The starting design was a 67-residue minibinder that laid two helices and an N-terminal loop against its target, an SMP-LTD domain-containing protein from Mycobacteriaceae.

Target sequence: MAVQPQHEYMSYEEFGRRFFEVAVSEERVADAIGGIAGEAFDMGPIAQGPGGLAKVTARVQIKHPVVARTLGEEITFAIRIPLEIDMTLDLRIDRPRFMVFGEINLTATARAAHPLLLVIDVKTPRSSDIAIHVTSSSIRAELLRIVANVDGEIRRFIAHHVAGEINGADAKVIDIGTRIASAWTGV

Starting binder sequence: NNEGYTDEEFEEETKAMRKEAKEKLKELEAKLDDDDDEDDEELKKHIYYYLYLLKVAEIVLEKRAAQ

Structure prediction before any mutation:
């Protein structure tokens, strides 16, 4: 009578792939980059519009990332980061305000690195990764905003800020060797 | 991004802005020609604002005429 094995064996290569799938969940990626959500940060003042006469300021609130994983030859992530922006165009005696809503759309790839690291490789954000929608209080406010041409500056500023935050995040790298040592010895 | 506004609404407002700016600048220039006006900094703020409005209106109307 043949006894069924208690375990279904797999190759080391398949084990490694399954390890990455378990280790790099959507939740872990969201947590690794979630530090960019938090306190509002400010842009400006910067001079814009005809003759440099308008001064633009904005207060940016980055919301918690939403992450979707795709399994394939590489494990990849689509990262959507909602934004809320309160923008003011200072024209000296008038200061129209604009509510700006949007999102940053980023991609990341899970990578294995020497000596035994798991790295969440987030593609550097560009202004083209940022979609915004502006709500104006009036037709005049909209005309003043369009000619001031501030939307590109806002996108560039946010991309730069987020790139700095992502590049400074230590949680994108997991030292698997250290984690294994702790699991075996309880250290 | 012309969210919810028609081309006609934009053009009408642009012409209104131009008219307002021209009228206000005449008033402000008259006040600036008064040598005993001691409140020039506030006057300058108003002049800069209406110059900006006028310039915006001219840019928009020039673009529409070129289309």
């Amino acid at each position: 009578m043949a006894v069924q094995p208690q375990h279904e064996y797999m190759s080391y290569e398949e084990f490694g792939r399954r390890f990455f799938e378990v280790a790099v969940s959507e939740e872990r990626v969201a947590d690794a980059i979630g530090g960019i959500a938090g306190e509002a940060f400010d842009m400006g003042p910067i001079a814009q519009g005809p003759g440099g006469l308008a001064k633009v300021t904005a207060r940016v609130q980055i919301k918690h990332p939403v992450v979707a994983r795709t399994l394939g030859e590489e494990i990849t992530f689509a990262i959507r980061i909602p934004l809320e922006i309160d923008m003011t165009l200072d024209l000296r005696i008038d200061r129209p305000r604009f509510m700006v809503f949007g999102e940053i759309n980023l991609t990341a790839t899970a990578r294995a690195a020497h000596p035994l690291l798991l790295v969440i490789d987030v593609k550097t954000p560009r202004s083209s990764d940022i979609a915004i929608h502006v709500t104006s209080s009036s037709i005049r406010a909209e005309l003043l905003r369009i000619v001031a041409n501030v939307d590109g500056e806002i996108r560039r500023f946010i991309a730069h800020h987020v790139a700095g935050e992502i590049n400074g995040a230590d949680a994108k790298v997991i030292d698997i060797g250290t984690r294994i040592a702790s699991a075996w010895t309880g250290v | 991004n012309n969210e919810g506004y028609t081309d006609e609404e934009f053009e009408e407002e642009t012409k209104a802005m131009r008219k307002e700016a021209k009228e206000k600048l005449k008033e402000l220039e008259a006040k600036l020609d008064d040598d005993d006006d001691e409140d020039d900094e506030e006057l300058k703020k108003h002049i800069y604002y209406y110059l900006y409005l006028l310039k915006v209106a001219e840019i928009v109307l020039e673009k529409r005429a070129a289309q």

The binder's first helix followed a target helix, with Phe10 against target Ile139, Glu142 and Leu143, and with Glu13 and Glu20 forming salt bridges to target Arg140. Binder Tyr5, in the preceding loop, rested on target Ser138 and Ile139. From the second helix, Tyr48 and Tyr49 met the target loop spanning Leu91 to Asp94, while Tyr52 lay among target Gly49, Pro50, Leu53, Ala54, Leu91 and Leu144.

Each design was made from, and compared with, the best one so far, termed the parent sequence. All structures and binding effects were computed rather than measured, and may be mistaken.

The pair p.Tyr5Leu+p.Lys45Trp seemed to diminish predicted affinity greatly. Leucine removed the aromatic ring from target Ser138 and Ile139, and tryptophan added bulk where Lys45 of the second helix had only grazed target Arg92 and Ile93. The variant could not be placed reliably on the target, and neither mutation could be blamed alone.

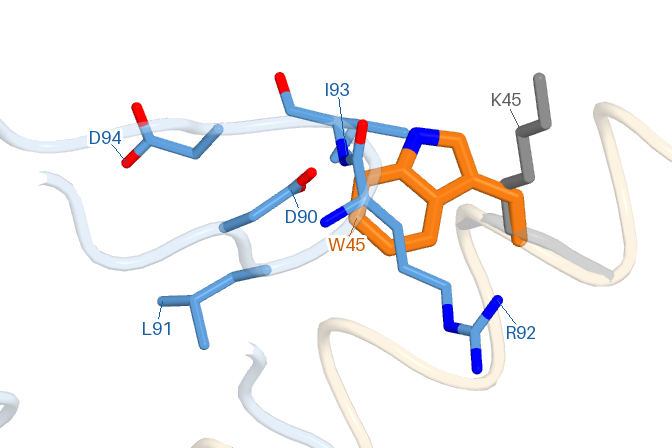
The mutation p.Lys45Trp is overlaid on the parent pose near target Arg92 and Ile93, with the old side chain in gray, the new one in orange and target residues in blue. The close-ups each come from a single predicted structure, whose polar contacts are dashed; the text follows the consensus of the predictions, so the two can differ.

Within the binder's N-terminal loop and first helix, p.Asn2Lys+p.Phe10Asn strongly disfavored predicted binding. Asn2 had merely brushed target Glu142, whereas Phe10 had covered the nonpolar side chains of target Ile139 and Leu143. No dependable complex emerged. A small polar amide would plausibly suit that surface poorly, although its effect was not isolated.

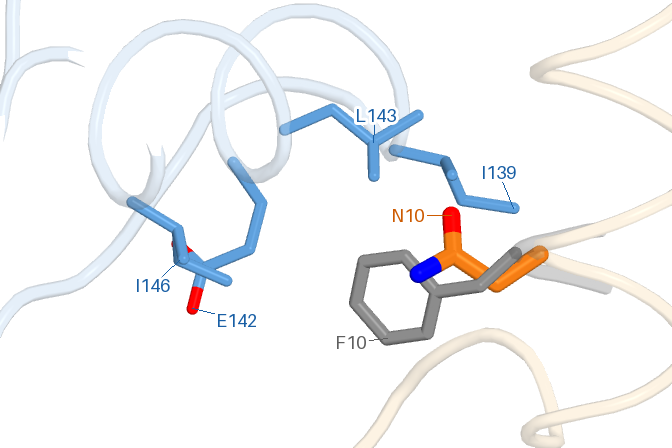
The mutation p.Phe10Asn is overlaid on the parent pose beside target Ile139, Glu142, Leu143 and Ile146.

Judged against the parent sequence, p.Tyr48Asp conferred improved binding in the prediction. The tyrosine, on the second helix, had leaned against target Arg92, and the aspartate formed a salt bridge with it instead. A complementary charge apparently served this loop arginine better than an aromatic ring did. Binder Phe10 also gained contact with target Ile146. The mutation was carried forward.

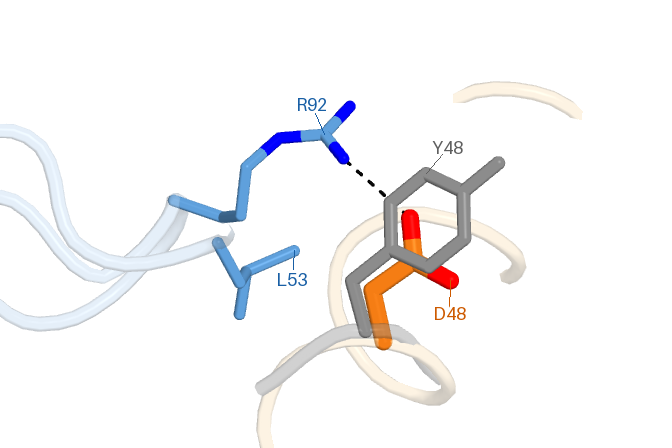
The mutation p.Tyr48Asp is shown with target Leu53 and Arg92.

Predicted binding strength for the p.Tyr5Phe+p.Tyr49Phe variant was far lower than for the new parent sequence. Both mutations kept the ring and removed its hydroxyl, yet no trustworthy pose was obtained. Tyr5 had touched target Ile139, while Tyr49 had lain on target Leu91 and Ile93 and hydrogen-bonded to target Asp94. Phenylalanine's side chain cannot make that bond, which offered one explanation without excluding a cost at position 5.

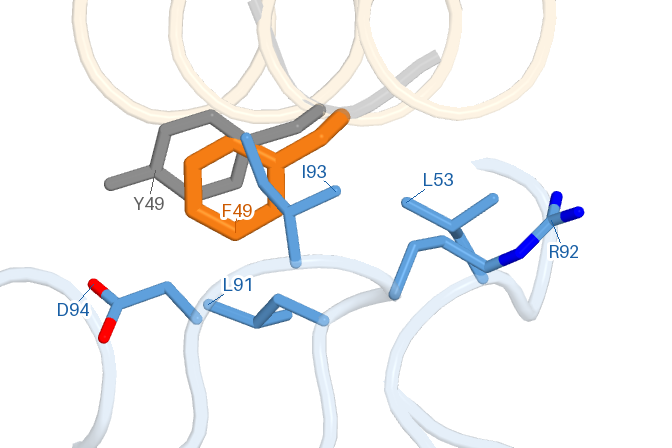
The mutation p.Tyr49Phe is overlaid on the parent pose near target Leu91, Ile93 and Asp94.

With p.Glu20His+p.Ile59Thr, computed affinity worsened sharply. Histidine removed a negative charge that had paired with target Arg140, and threonine put a smaller, more polar group where Ile59 of the second helix had met target Pro50. Either change might have mattered, but the modelled arrangement was too uncertain to say more.

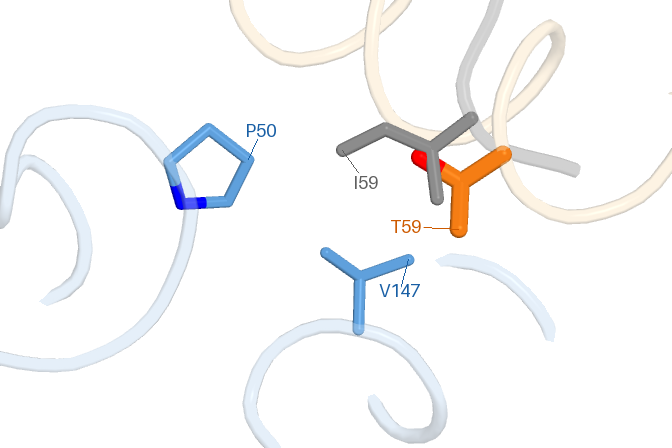
The mutation p.Ile59Thr is shown with target Pro50 and Val147.

Given p.Glu3Asn+p.Phe10Met, predicted binding rose. In the binder's loop, Glu3 had hydrogen-bonded to target His133, whereas Asn3 bonded to the backbone of target Val134 and to target Glu142. An amide can donate hydrogen bonds and avoids repelling a nearby glutamate, which may have helped. Met10 remained against target Glu142 and Leu143 but gave up target Ile139 and Ile146. Binder Leu53 and Ile59 also parted from target Leu144 and Pro50, respectively. The gain could not be assigned to either mutation, and both entered the parent sequence.

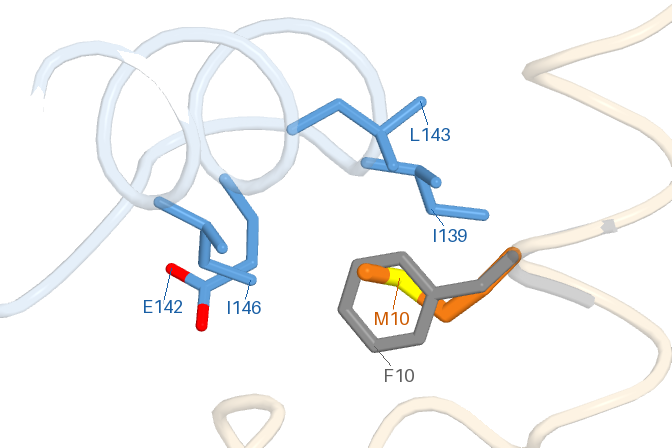
The mutation p.Phe10Met is shown with target Ile139, Glu142, Leu143 and Ile146.

The combination p.Glu20Pro+p.Tyr52Ile appeared to reduce modelled affinity severely, leaving no credible placement on the target. Proline removed the charge facing target Arg140 and may have distorted the first helix. Isoleucine, being shorter and branched, probably could not fill the space that Tyr52 had occupied between target Pro50, Leu91 and Leu144.

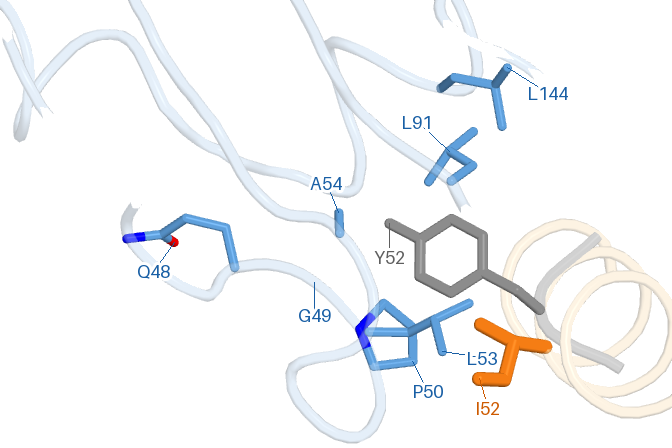
The mutation p.Tyr52Ile is overlaid on the parent pose among target Pro50, Leu53, Leu91 and Leu144.

Within the binder's second helix, p.Tyr49Leu heavily disfavored computed binding. The leucine touched target Leu53 and Arg92 in place of Leu91, Ile93 and Asp94, and the hydrogen bond to target Asp94 disappeared. The surroundings shifted too: target Arg92 paired with binder Glu42 instead of Asp48, and binder Tyr52 lost touch with target Gly49. This single mutation suggested that Tyr49 held the helix in register against the target loop.

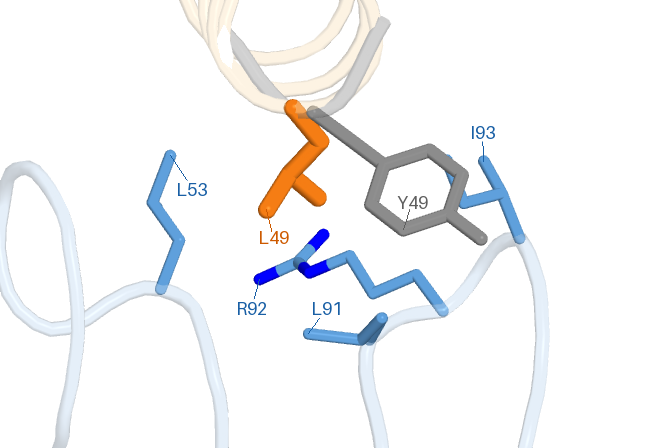
The mutation p.Tyr49Leu is shown with the parent binder overlaid on the new pose, near target Leu53, Leu91, Arg92 and Ile93.

Relative to the parent sequence, p.Tyr5Thr+p.Met10Lys conferred much weaker predicted binding. Threonine shortened a side chain that had spanned target Ser138, Ile139 and Glu142, and lysine brought a charge to a position resting on target Leu143. Nearby target Glu142 evidently offered too little compensation, though without a reliable pose this remained conjecture.

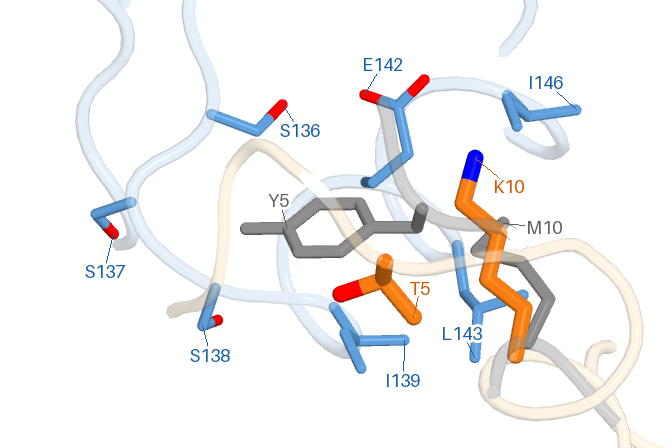
The mutations p.Tyr5Thr+p.Met10Lys are overlaid on the parent pose near target Ser138, Ile139, Glu142 and Leu143.

Modelled binding strength for p.Tyr5Thr alone was lower than for the parent sequence. Threonine still reached target Ile139 but not Ser138 or Glu142, and binder Asn3 lost its hydrogen bond to target Glu142. The tyrosine may therefore have steadied the binder's loop as well as covering the target. The loss was milder than in the preceding design, implying that Lys10 had added a penalty there.

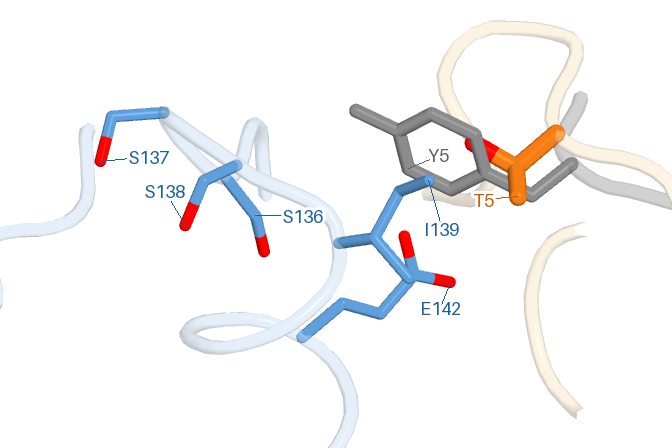
The mutation p.Tyr5Thr is shown with target Ser138, Ile139 and Glu142.

For p.Lys45Trp+p.Val56Tyr, expected affinity worsened greatly. Lys45 had lain against target Arg92, and Val56, farther along the second helix, against target Leu144 and Val147. Large aromatic groups may have crowded either site, but no convincing complex was available to show which.

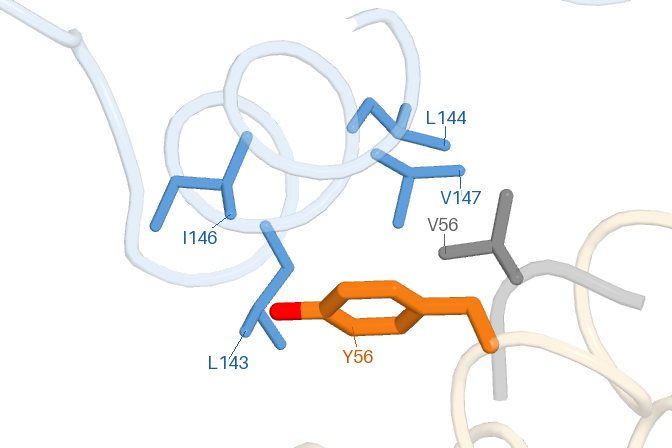
The mutation p.Val56Tyr is shown with target Leu143, Leu144, Ile146 and Val147.

The mutation p.Tyr52Phe seemed to diminish predicted affinity. Phenylalanine kept the same target neighbors as tyrosine, and binder Val56 even gained contact with target Pro50, so the contacts did not explain the decline. The hydroxyl apparently contributed something beyond the packing of the ring.

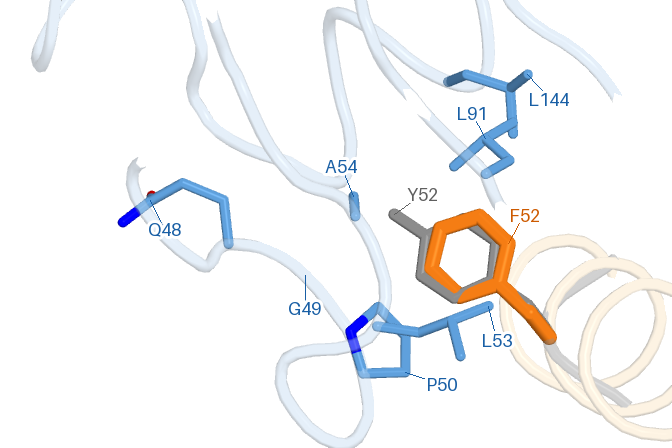
The mutation p.Tyr52Phe is shown among target Gly49, Pro50, Leu53, Ala54, Leu91 and Leu144.

Within the binding region, p.Glu20Asn+p.Lys45Glu strongly disfavored binding in the model. Asn20 made no lasting contact, and target Arg140 lost its salt bridges to both binder positions 13 and 20, along with its packing against binder Met17. It acquired a hydrogen bond to binder Tyr49 instead. Glu45 touched target Arg92 as the lysine had, without forming a salt bridge. Release of the first helix from target Arg140 was a likely cause, although the mutations were not tested apart.

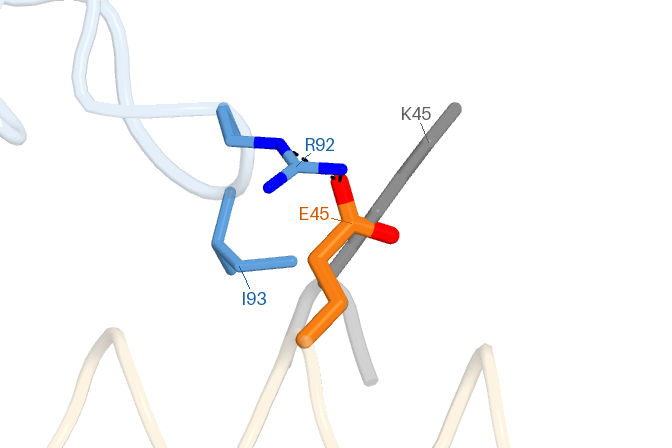
The mutation p.Lys45Glu is shown with target Arg92 and Ile93.

Compared with the parent sequence, p.Leu51Lys conferred essentially no change in predicted binding. Neither side chain engaged the target steadily from this site on the second helix, which probably explained why a charge was tolerated. The mutation was not retained.

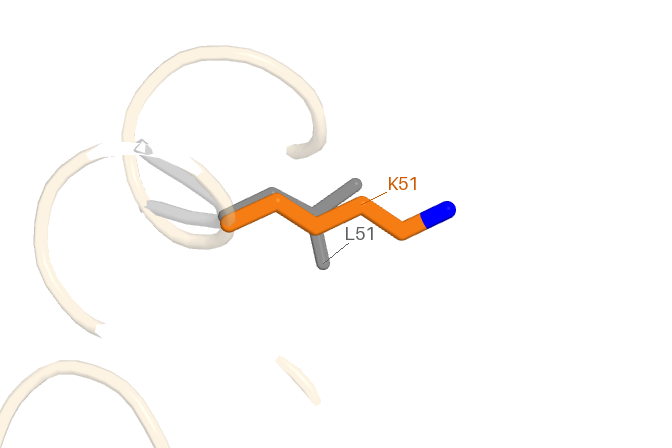
The mutation p.Leu51Lys is shown with no target residue near enough to be drawn.

Computed binding strength for the p.Glu20Gln+p.Lys55Leu variant fell below that of the parent sequence. Glutamine still reached target Arg140, but through a hydrogen bond instead of a salt bridge. On the second helix, Leu55 kept the lysine's contact with target Pro50, while binder Leu53 and Ile59 regained target Leu144 and Pro50. The added packing may have failed to offset the lost charge pairing, though Leu55 could have carried its own cost.

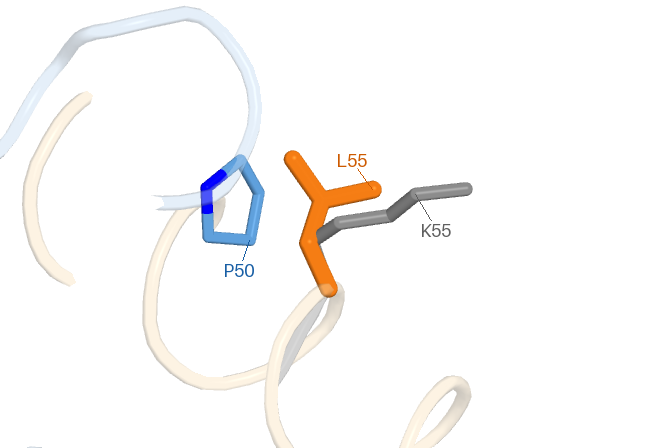
The mutation p.Lys55Leu is shown with target Pro50.

With p.Tyr5Phe+p.Thr14Met, predicted affinity worsened. Phe5 preserved the tyrosine's contacts, and binder Met10 gained target Ile139. On the first helix, Met14 settled onto target Leu143, which threonine had scarcely reached, while binder Val60 lost that same leucine. The methionine may simply have traded one contact for another, and its effect could not be separated from that of the missing hydroxyl.

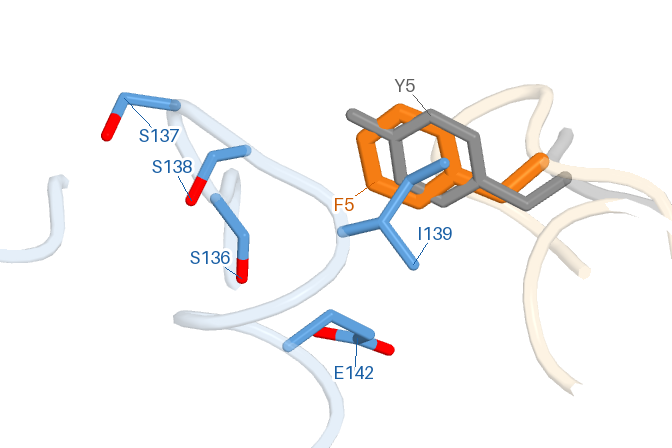
The mutation p.Tyr5Phe is shown with target Ser138, Ile139 and Glu142.

Given p.Tyr5Trp+p.Glu20Pro, modelled binding dropped steeply, and the binder's position became uncertain. Tryptophan enlarged the ring that had rested on target Ser138, Ile139 and Glu142. Proline again removed a partner of target Arg140 and, lacking a backbone amide hydrogen, may have disrupted the first helix.

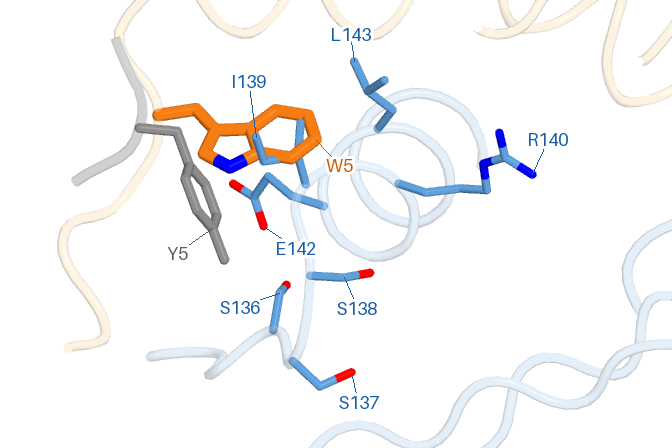
The mutation p.Tyr5Trp is overlaid on the parent pose near target Ser138, Ile139, Arg140 and Glu142.

The highest-ranked design of the series carried p.Glu3Asn+p.Phe10Met+p.Tyr48Asp. It was predicted to bind far better than the starting design, and its interface was modelled with confidence.

Final binder sequence: NNNGYTDEEMEEETKAMRKEAKEKLKELEAKLDDDDDEDDEELKKHIDYYLYLLKVAEIVLEKRAAQ

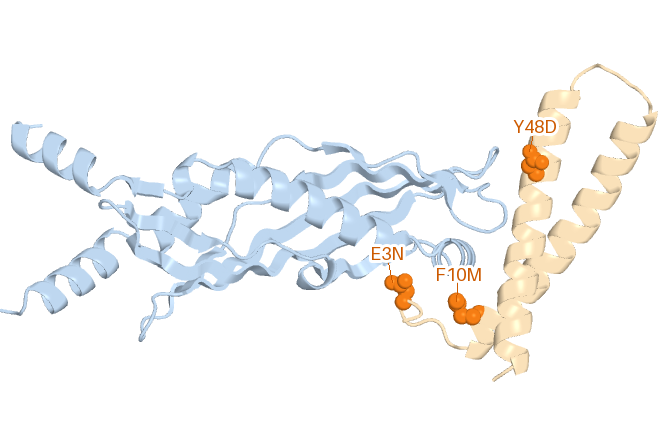
The whole final complex is shown with the target in pale blue, the binder in pale orange and the side chains that differ from the start as orange spheres.

Overall, the predictions favored a binder that combined nonpolar packing with acidic partners for the target's arginines: Glu13 and Glu20 for target Arg140, and Asp48 for target Arg92. They favored tyrosine at binder position 49, covering target Leu91 and Ile93 while bonding to Asp94, at position 52, among target Pro50, Leu53 and Leu144, and at position 5, over target Ser138 and Ile139. A hydrogen-bonding Asn3 and a nonpolar Met10 were preferred as a pair, and compact valines at binder positions 56 and 60 completed the packing against the target helix.

The predictions disfavored leucine at binder position 49, threonine at 5 and even phenylalanine at 52, each tested alone. On the less direct evidence of paired mutations, they also argued against removing the charge at position 20, placing proline in the first helix, making position 10 polar or charged, and adding bulky aromatic side chains at 45 and 56.